A phenylalanine on a loop of the target, a miraculin-like protein from Solanoideae, lies among the hydrophobic side chains of a 64-residue minibinder. Every structure and binding outcome described here comes from computation, not measurement.

Target sequence: MKRLLLLISLAHLVLSFPSSCSSAATTPNQLLQVVRDINGDIVKSNARYFLMSSVRGVDGFGGVRRGPTINGAGNANFVCPFQVVQSPRDLDRGMPVIFKPKAGKQVEITESTDVNIEFYLDNPTAKCNNTVWEVEGFPGHYYPMFLSTNGKAGNPSELATWFQIKKADSSSYKLVFCPFGGSLLCNDIGIQVVDEQRRLAASADHPFNFVFIKDPYIGINSII

Starting binder: SLKEKLKSLGIDPKKTKLLGLFFPSSPEFVKDHPIPEGQAAIFFEYDGKHYRVLVDEEDVYRRQ

That phenylalanine is the target's F180. The binder's first strand runs beside it, making backbone hydrogen bonds to target G140, Y143 and C186, while its helices reach target L159, L184 and L185. Residues numbered above 100 always belong to the target, and swaps always to the binder. Each variant is made from, and compared with, the best design so far, called the template.

In the event of T16I with I42R, predicted affinity for the target falls sharply. In the template, loop residue T16 rests on L185, and I42, in the second strand, meets F180 and L185. The variant cannot be placed reliably, so its contacts are unknown. A charged arginine plausibly suits this greasy patch poorly, but neither swap is tested alone, and both are dropped.

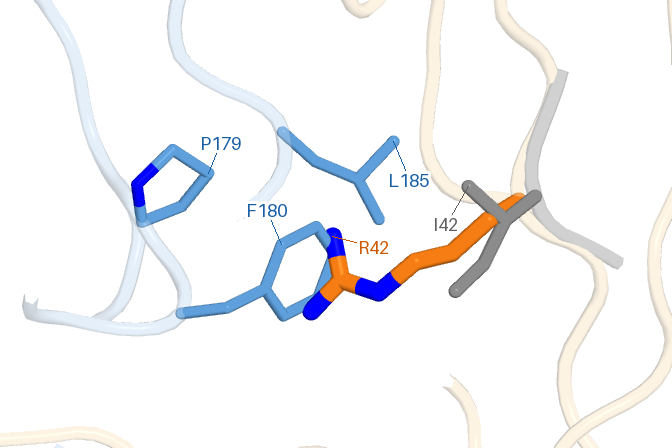
I42R is overlaid on the earlier pose, with the old side chain gray, the new one orange, and target P179, F180 and L185 blue. These views use one predicted model apiece and draw its polar contacts as dashes; the text goes by what most predictions agree on, which may be fewer bonds.

All told, the K17P variant is predicted to bind about as well as the template. The first-strand lysine lies against S203, whereas proline only grazes C186 and N187. Binder L2, T16 and I42 lose some packing, while L18 gains L185 and H50 forms a hydrogen bond to Y142. These changes may cancel, and the template stands.

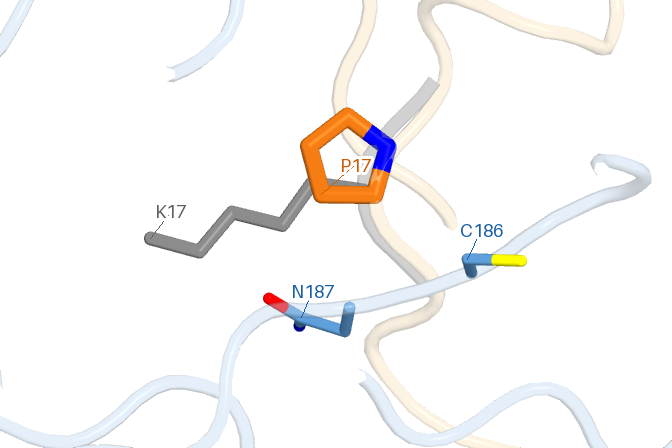
K17P is shown beside target C186 and N187.

Per the model, P24S with S26Q probably enhances recognition of the target. Loop position 24 makes no lasting contact as either residue. S26 merely brushes G140, but the longer glutamine reaches the backbone of P139 with a hydrogen bond. That bond is a plausible source of the gain, although L18 also picks up L185 as P13 loses its backbone bond there. Both swaps enter the template.

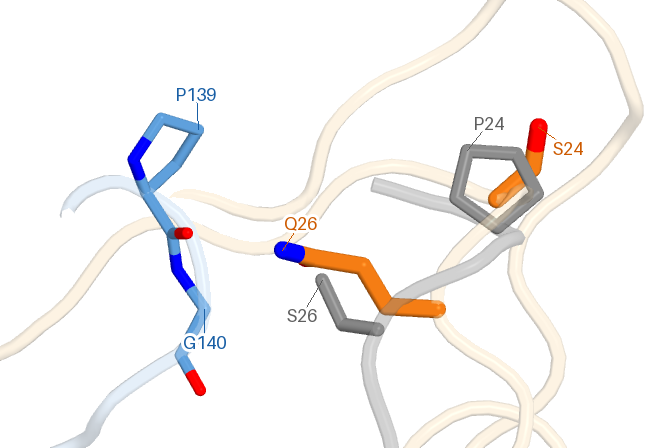
S26Q and P24S appear with target P139 and G140.

When it comes to K17F with L18V, predicted binding stays about where it was. L18, in the first strand, fills a hydrophobic pocket lined by F138, M145, F177, P179, F180 and L185. The shorter valine packs only against L185 and loses the backbone bond to C186. Meanwhile F17 extends beyond the lysine's contact with N187 to Y143, A202, S203 and A204, and the binder shifts. One swap may compensate for the other, and neither is kept.

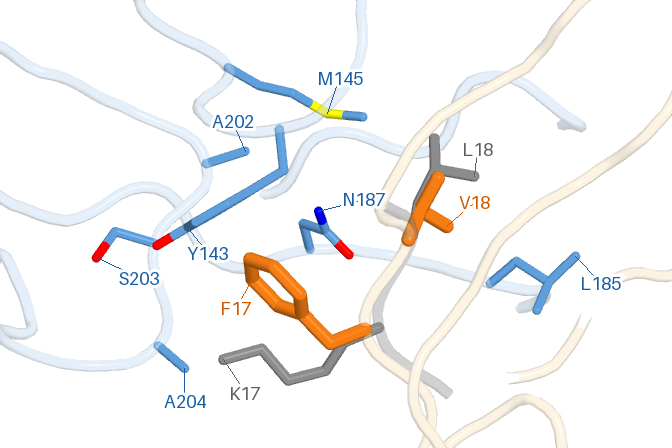
L18V and K17F are drawn among target Y143, M145, L185, N187 and A202 to A204.

For K14D with Q64E, the computed verdict is improved binding. Loop residue K14 simply leans on S183, whereas aspartate, a good acceptor, forms a hydrogen bond with it. At the binder's tail, Q64 skims F180 and L184, and glutamate holds no steady contact. R63 also gains packing against F180, and P13 loses L184. The new bond may explain the improvement, but the swaps are judged together and both carry forward.

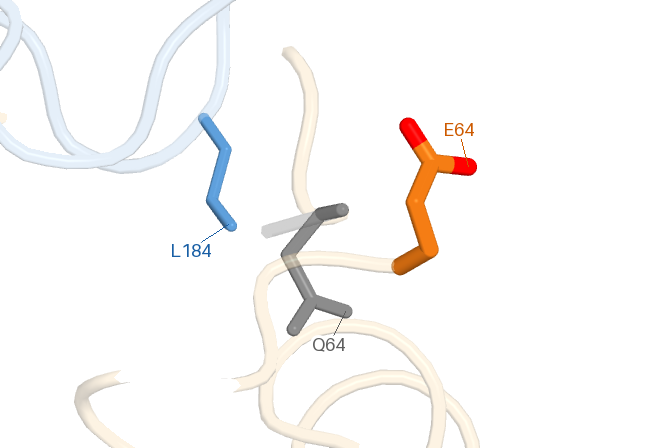
Q64E is shown with target L184.

With L19V and Y61L, affinity is expected to decrease. Valine preserves the first strand's backbone bond to Y143 but gives up leucine's packing against Y142 and Y143. In the second helix, Y61 rests on L159, while leucine only brushes S157. Both side chains shrink, so lost nonpolar contact is a reasonable explanation. The template is unchanged.

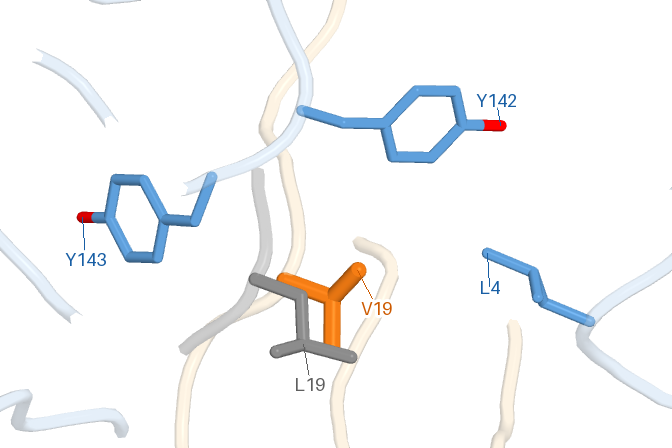
L19V appears with the target's L4, Y142 and Y143.

All told, the variant carrying K17H and V60F is modelled as binding more weakly. Histidine, like lysine, hardly engages C186 and N187, and phenylalanine in the second helix meets L159 and F180 just as valine does. The losses lie elsewhere: binder L2 leaves F180, L6 leaves L185 and Y61 leaves L159. The larger ring may crowd its neighbours, though the pairing leaves this uncertain. Both swaps are set aside.

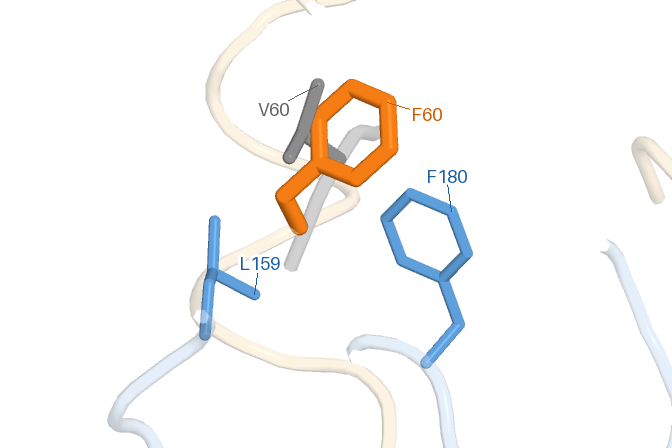
V60F is drawn with target L159 and F180.

Per the model, F43Y probably leaves recognition intact. Either ring at this second-strand position lies against Y142, and the added hydroxyl finds no new partner on the target. The template keeps phenylalanine.

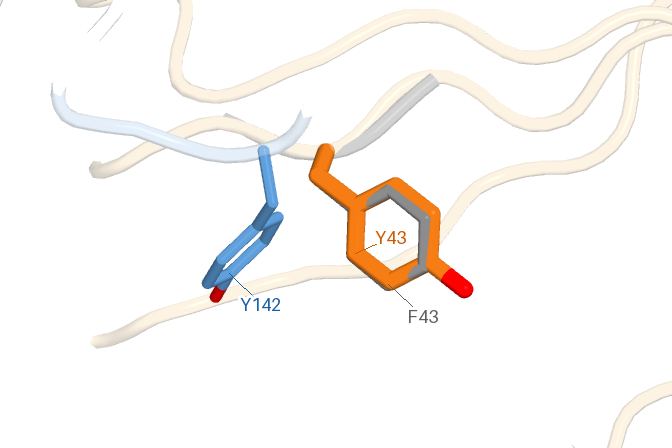
F43Y is shown beside target Y142.

Now, when it comes to D14N with A40V, predicted binding gets much worse. Neutral asparagine still touches S183 but lacks aspartate's hydrogen bond. Position 40, in the second strand, has no steady contact with the target either way, so any harm from valine may arise within the binder's fold. The contacts alone hardly explain so large a drop, and neither swap is retained.

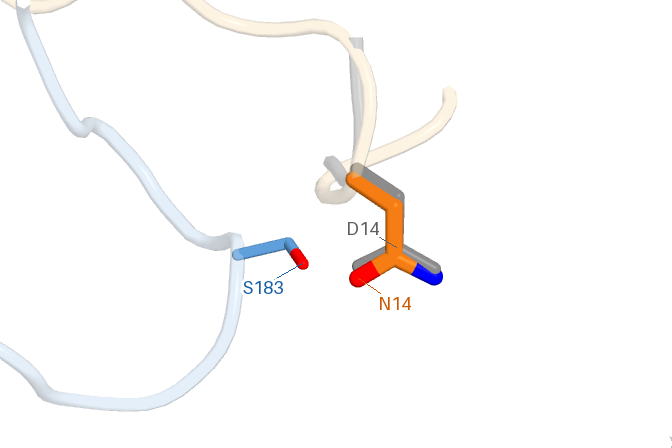
D14N appears next to target S183.

For L21N, the prediction is greatly weakened binding. This first-strand leucine nestles against F138, P139 and F180. Asparagine stays beside F138 and P139, keeps the backbone bond to G140 and even adds one to H141, but loses F180. Because the swap comes alone, the inference is fairly direct: a polar amide is costly to bury among these rings, and extra backbone bonding does not repay it. L21 stays.

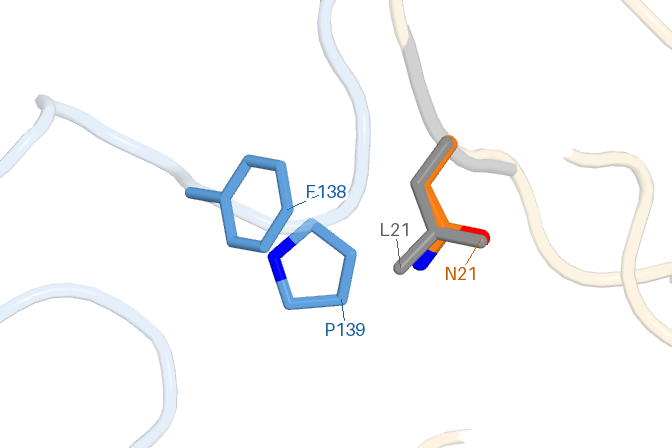
L21N is drawn against target F138 and P139.

In the event of L6F with Q26K, predicted affinity stays roughly put. In the first helix, phenylalanine adds L184 to the leucine's contact with L185. Lysine at 26 lies on G140 and forfeits glutamine's bond to the P139 backbone. Broader packing may offset the missing bond, and the template remains as it is.

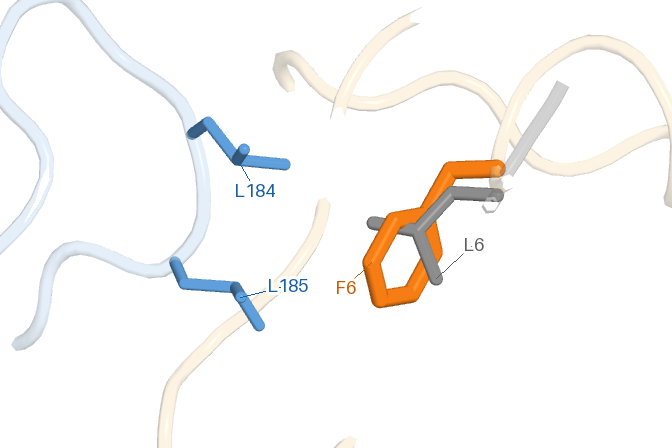
L6F is shown with target L184 and L185.

Taken together, G20N and F22Q give a variant expected to bind far more weakly. First-strand G20 scarcely contacts the target, while asparagine bonds to the G140 backbone and touches H141. However, F22 covers G140, H141 and Y142, and glutamine holds none of them. L18 also loses M145 and F177, and D14 its bond to S183. Both the missing ring and added bulk at 20 could contribute, and the pair is discarded.

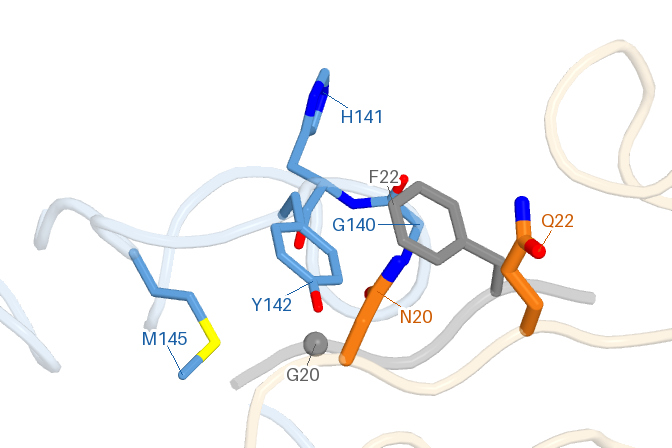
G20N and F22Q appear with target G140, H141, Y142 and M145.

Per the model, F22M probably impairs recognition. Methionine retains G140 and Y142 but not H141, and binder R63 loses its hold on P179 and F180. This lone swap suggests that hydrophobicity is not enough, and that a flat ring covers this loop better than a flexible chain. F22 remains in the template.

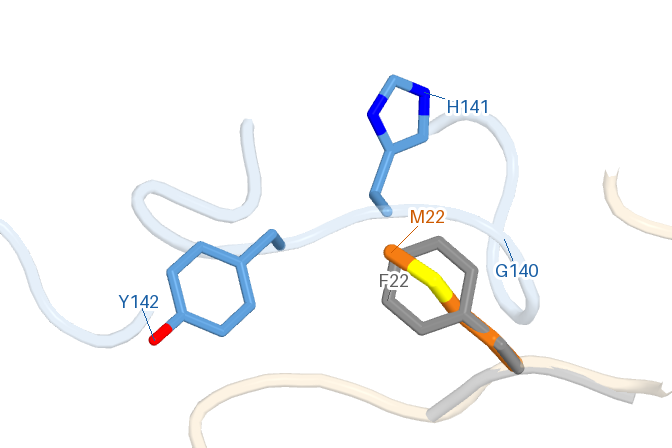
F22M is drawn alongside target G140, H141 and Y142.

As for P13Y with L18F, computed binding gets far worse. Tyrosine settles on L184, which the loop proline only skims. F18 occupies much of leucine's pocket but loses F177 and the backbone bond to C186, while gaining a bond to S203. T16 also loses its bond to the L185 backbone. An oversized ring may displace the strand, or removing proline may loosen the loop. Neither swap is adopted.

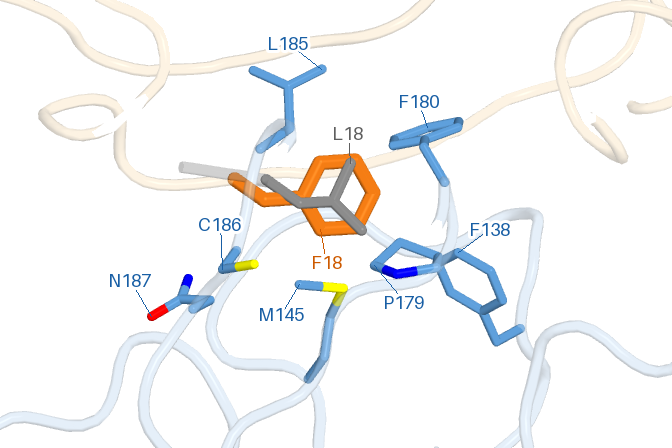
L18F is shown amid target F138, M145, P179, F180 and L185 to N187.

For F23Y, the model calls binding essentially unchanged. Both rings rest on P139 from the end of the first strand. Binder L21 loses F180, and V60 and Y61 lose L159, so the contacts do not readily explain the even result. The template keeps F23.

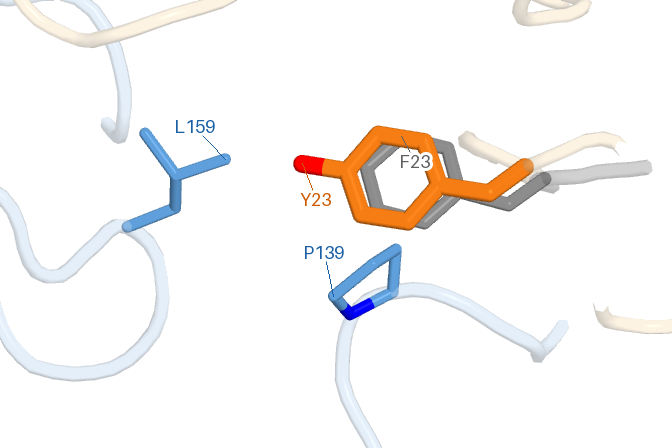
F23Y appears with target P139 and L159.

Given F22N and R63W, affinity is predicted to decrease steeply. Asparagine barely reaches G140 and H141 and leaves Y142. Near the tail, R63 bonds to the backbones of P156 and P179 and lies on F180, despite the like charge of nearby K102. Tryptophan instead bonds to the F180 backbone and spreads over F180, G181, G182 and L184. The binder shifts, and L19 loses its backbone bond to Y143. The result fits the other losses of F22, though tryptophan may share the blame. The template stands.

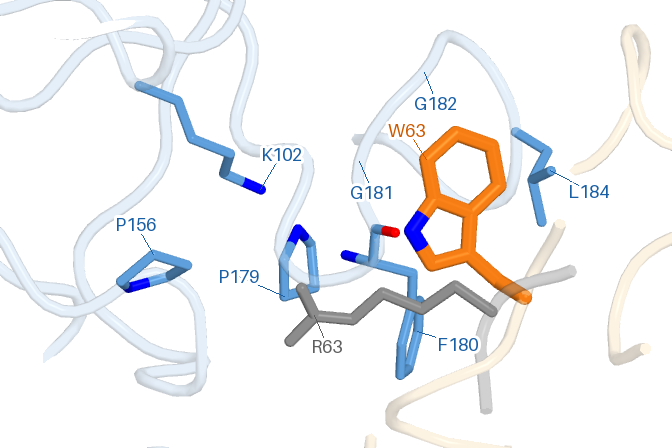
R63W is drawn with target K102, P156, P179 to G182, and L184.

All told, the K3R variant is predicted to bind more strongly. Lysine in the first helix just grazes L184, and arginine does little more, brushing S183 and L184. The gains appear elsewhere: binder F29 meets Y142, and E64 lies against L184 and makes a backbone bond to F180. The effect may be indirect, since the local contacts do not account for it. The swap is kept.

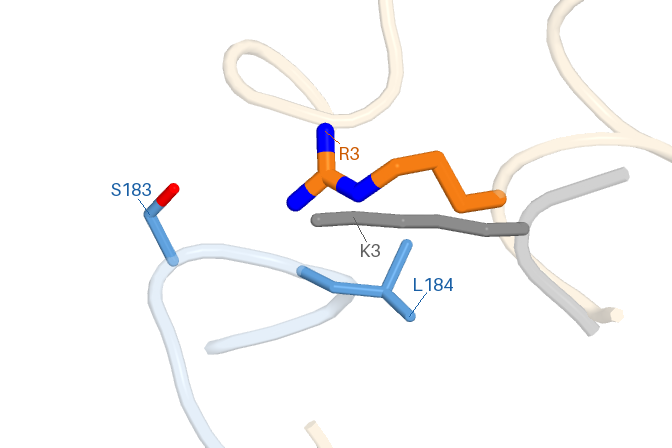
K3R is shown near target S183 and L184.

The best design overall combines K3R, K14D, P24S, S26Q and Q64E. It is predicted to bind far better than the starting binder, and its interface is modelled with confidence.

Final binder: SLREKLKSLGIDPDKTKLLGLFFSSQPEFVKDHPIPEGQAAIFFEYDGKHYRVLVDEEDVYRRE

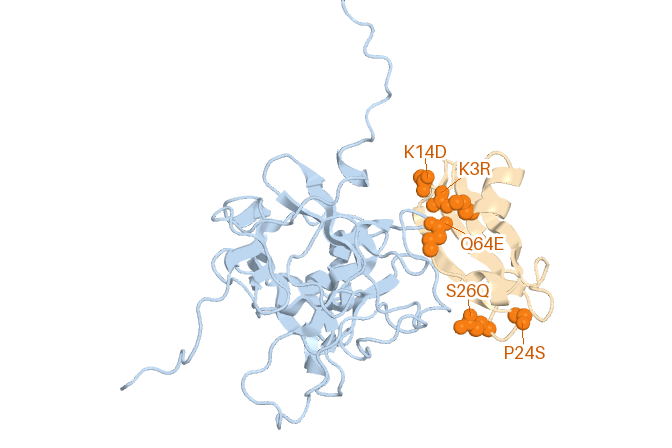
The whole final complex shows the target in pale blue and the binder in pale orange, with side chains that differ from the start as orange spheres.

The predictions favor a binder that pairs its first strand with the target's backbone and covers the surrounding nonpolar surface with closely fitted side chains. The clearest preferences are leucine at 21, against F138, P139 and F180, and an aromatic ring at 22, over G140 to Y142. Paired swaps suggest, less firmly, leucine at 18 for the pocket by M145, leucine at 19 against Y143, a nonpolar residue at 42 beside L185, and valine and tyrosine at 60 and 61 over L159.

Around this core, they favor hydrogen-bonding partners, with aspartate at 14 for S183 and glutamine at 26 for the P139 backbone, though each arrives with a companion swap. Arginine is preferred to lysine at 3. Proline at 17 and tyrosine at 23 or 43 are tolerated without evident gain. The changes to avoid are polar or charged side chains in the hydrophobic core, loss of the ring at 22 and, more tentatively, extra bulk at 18, 20, 40 or 60.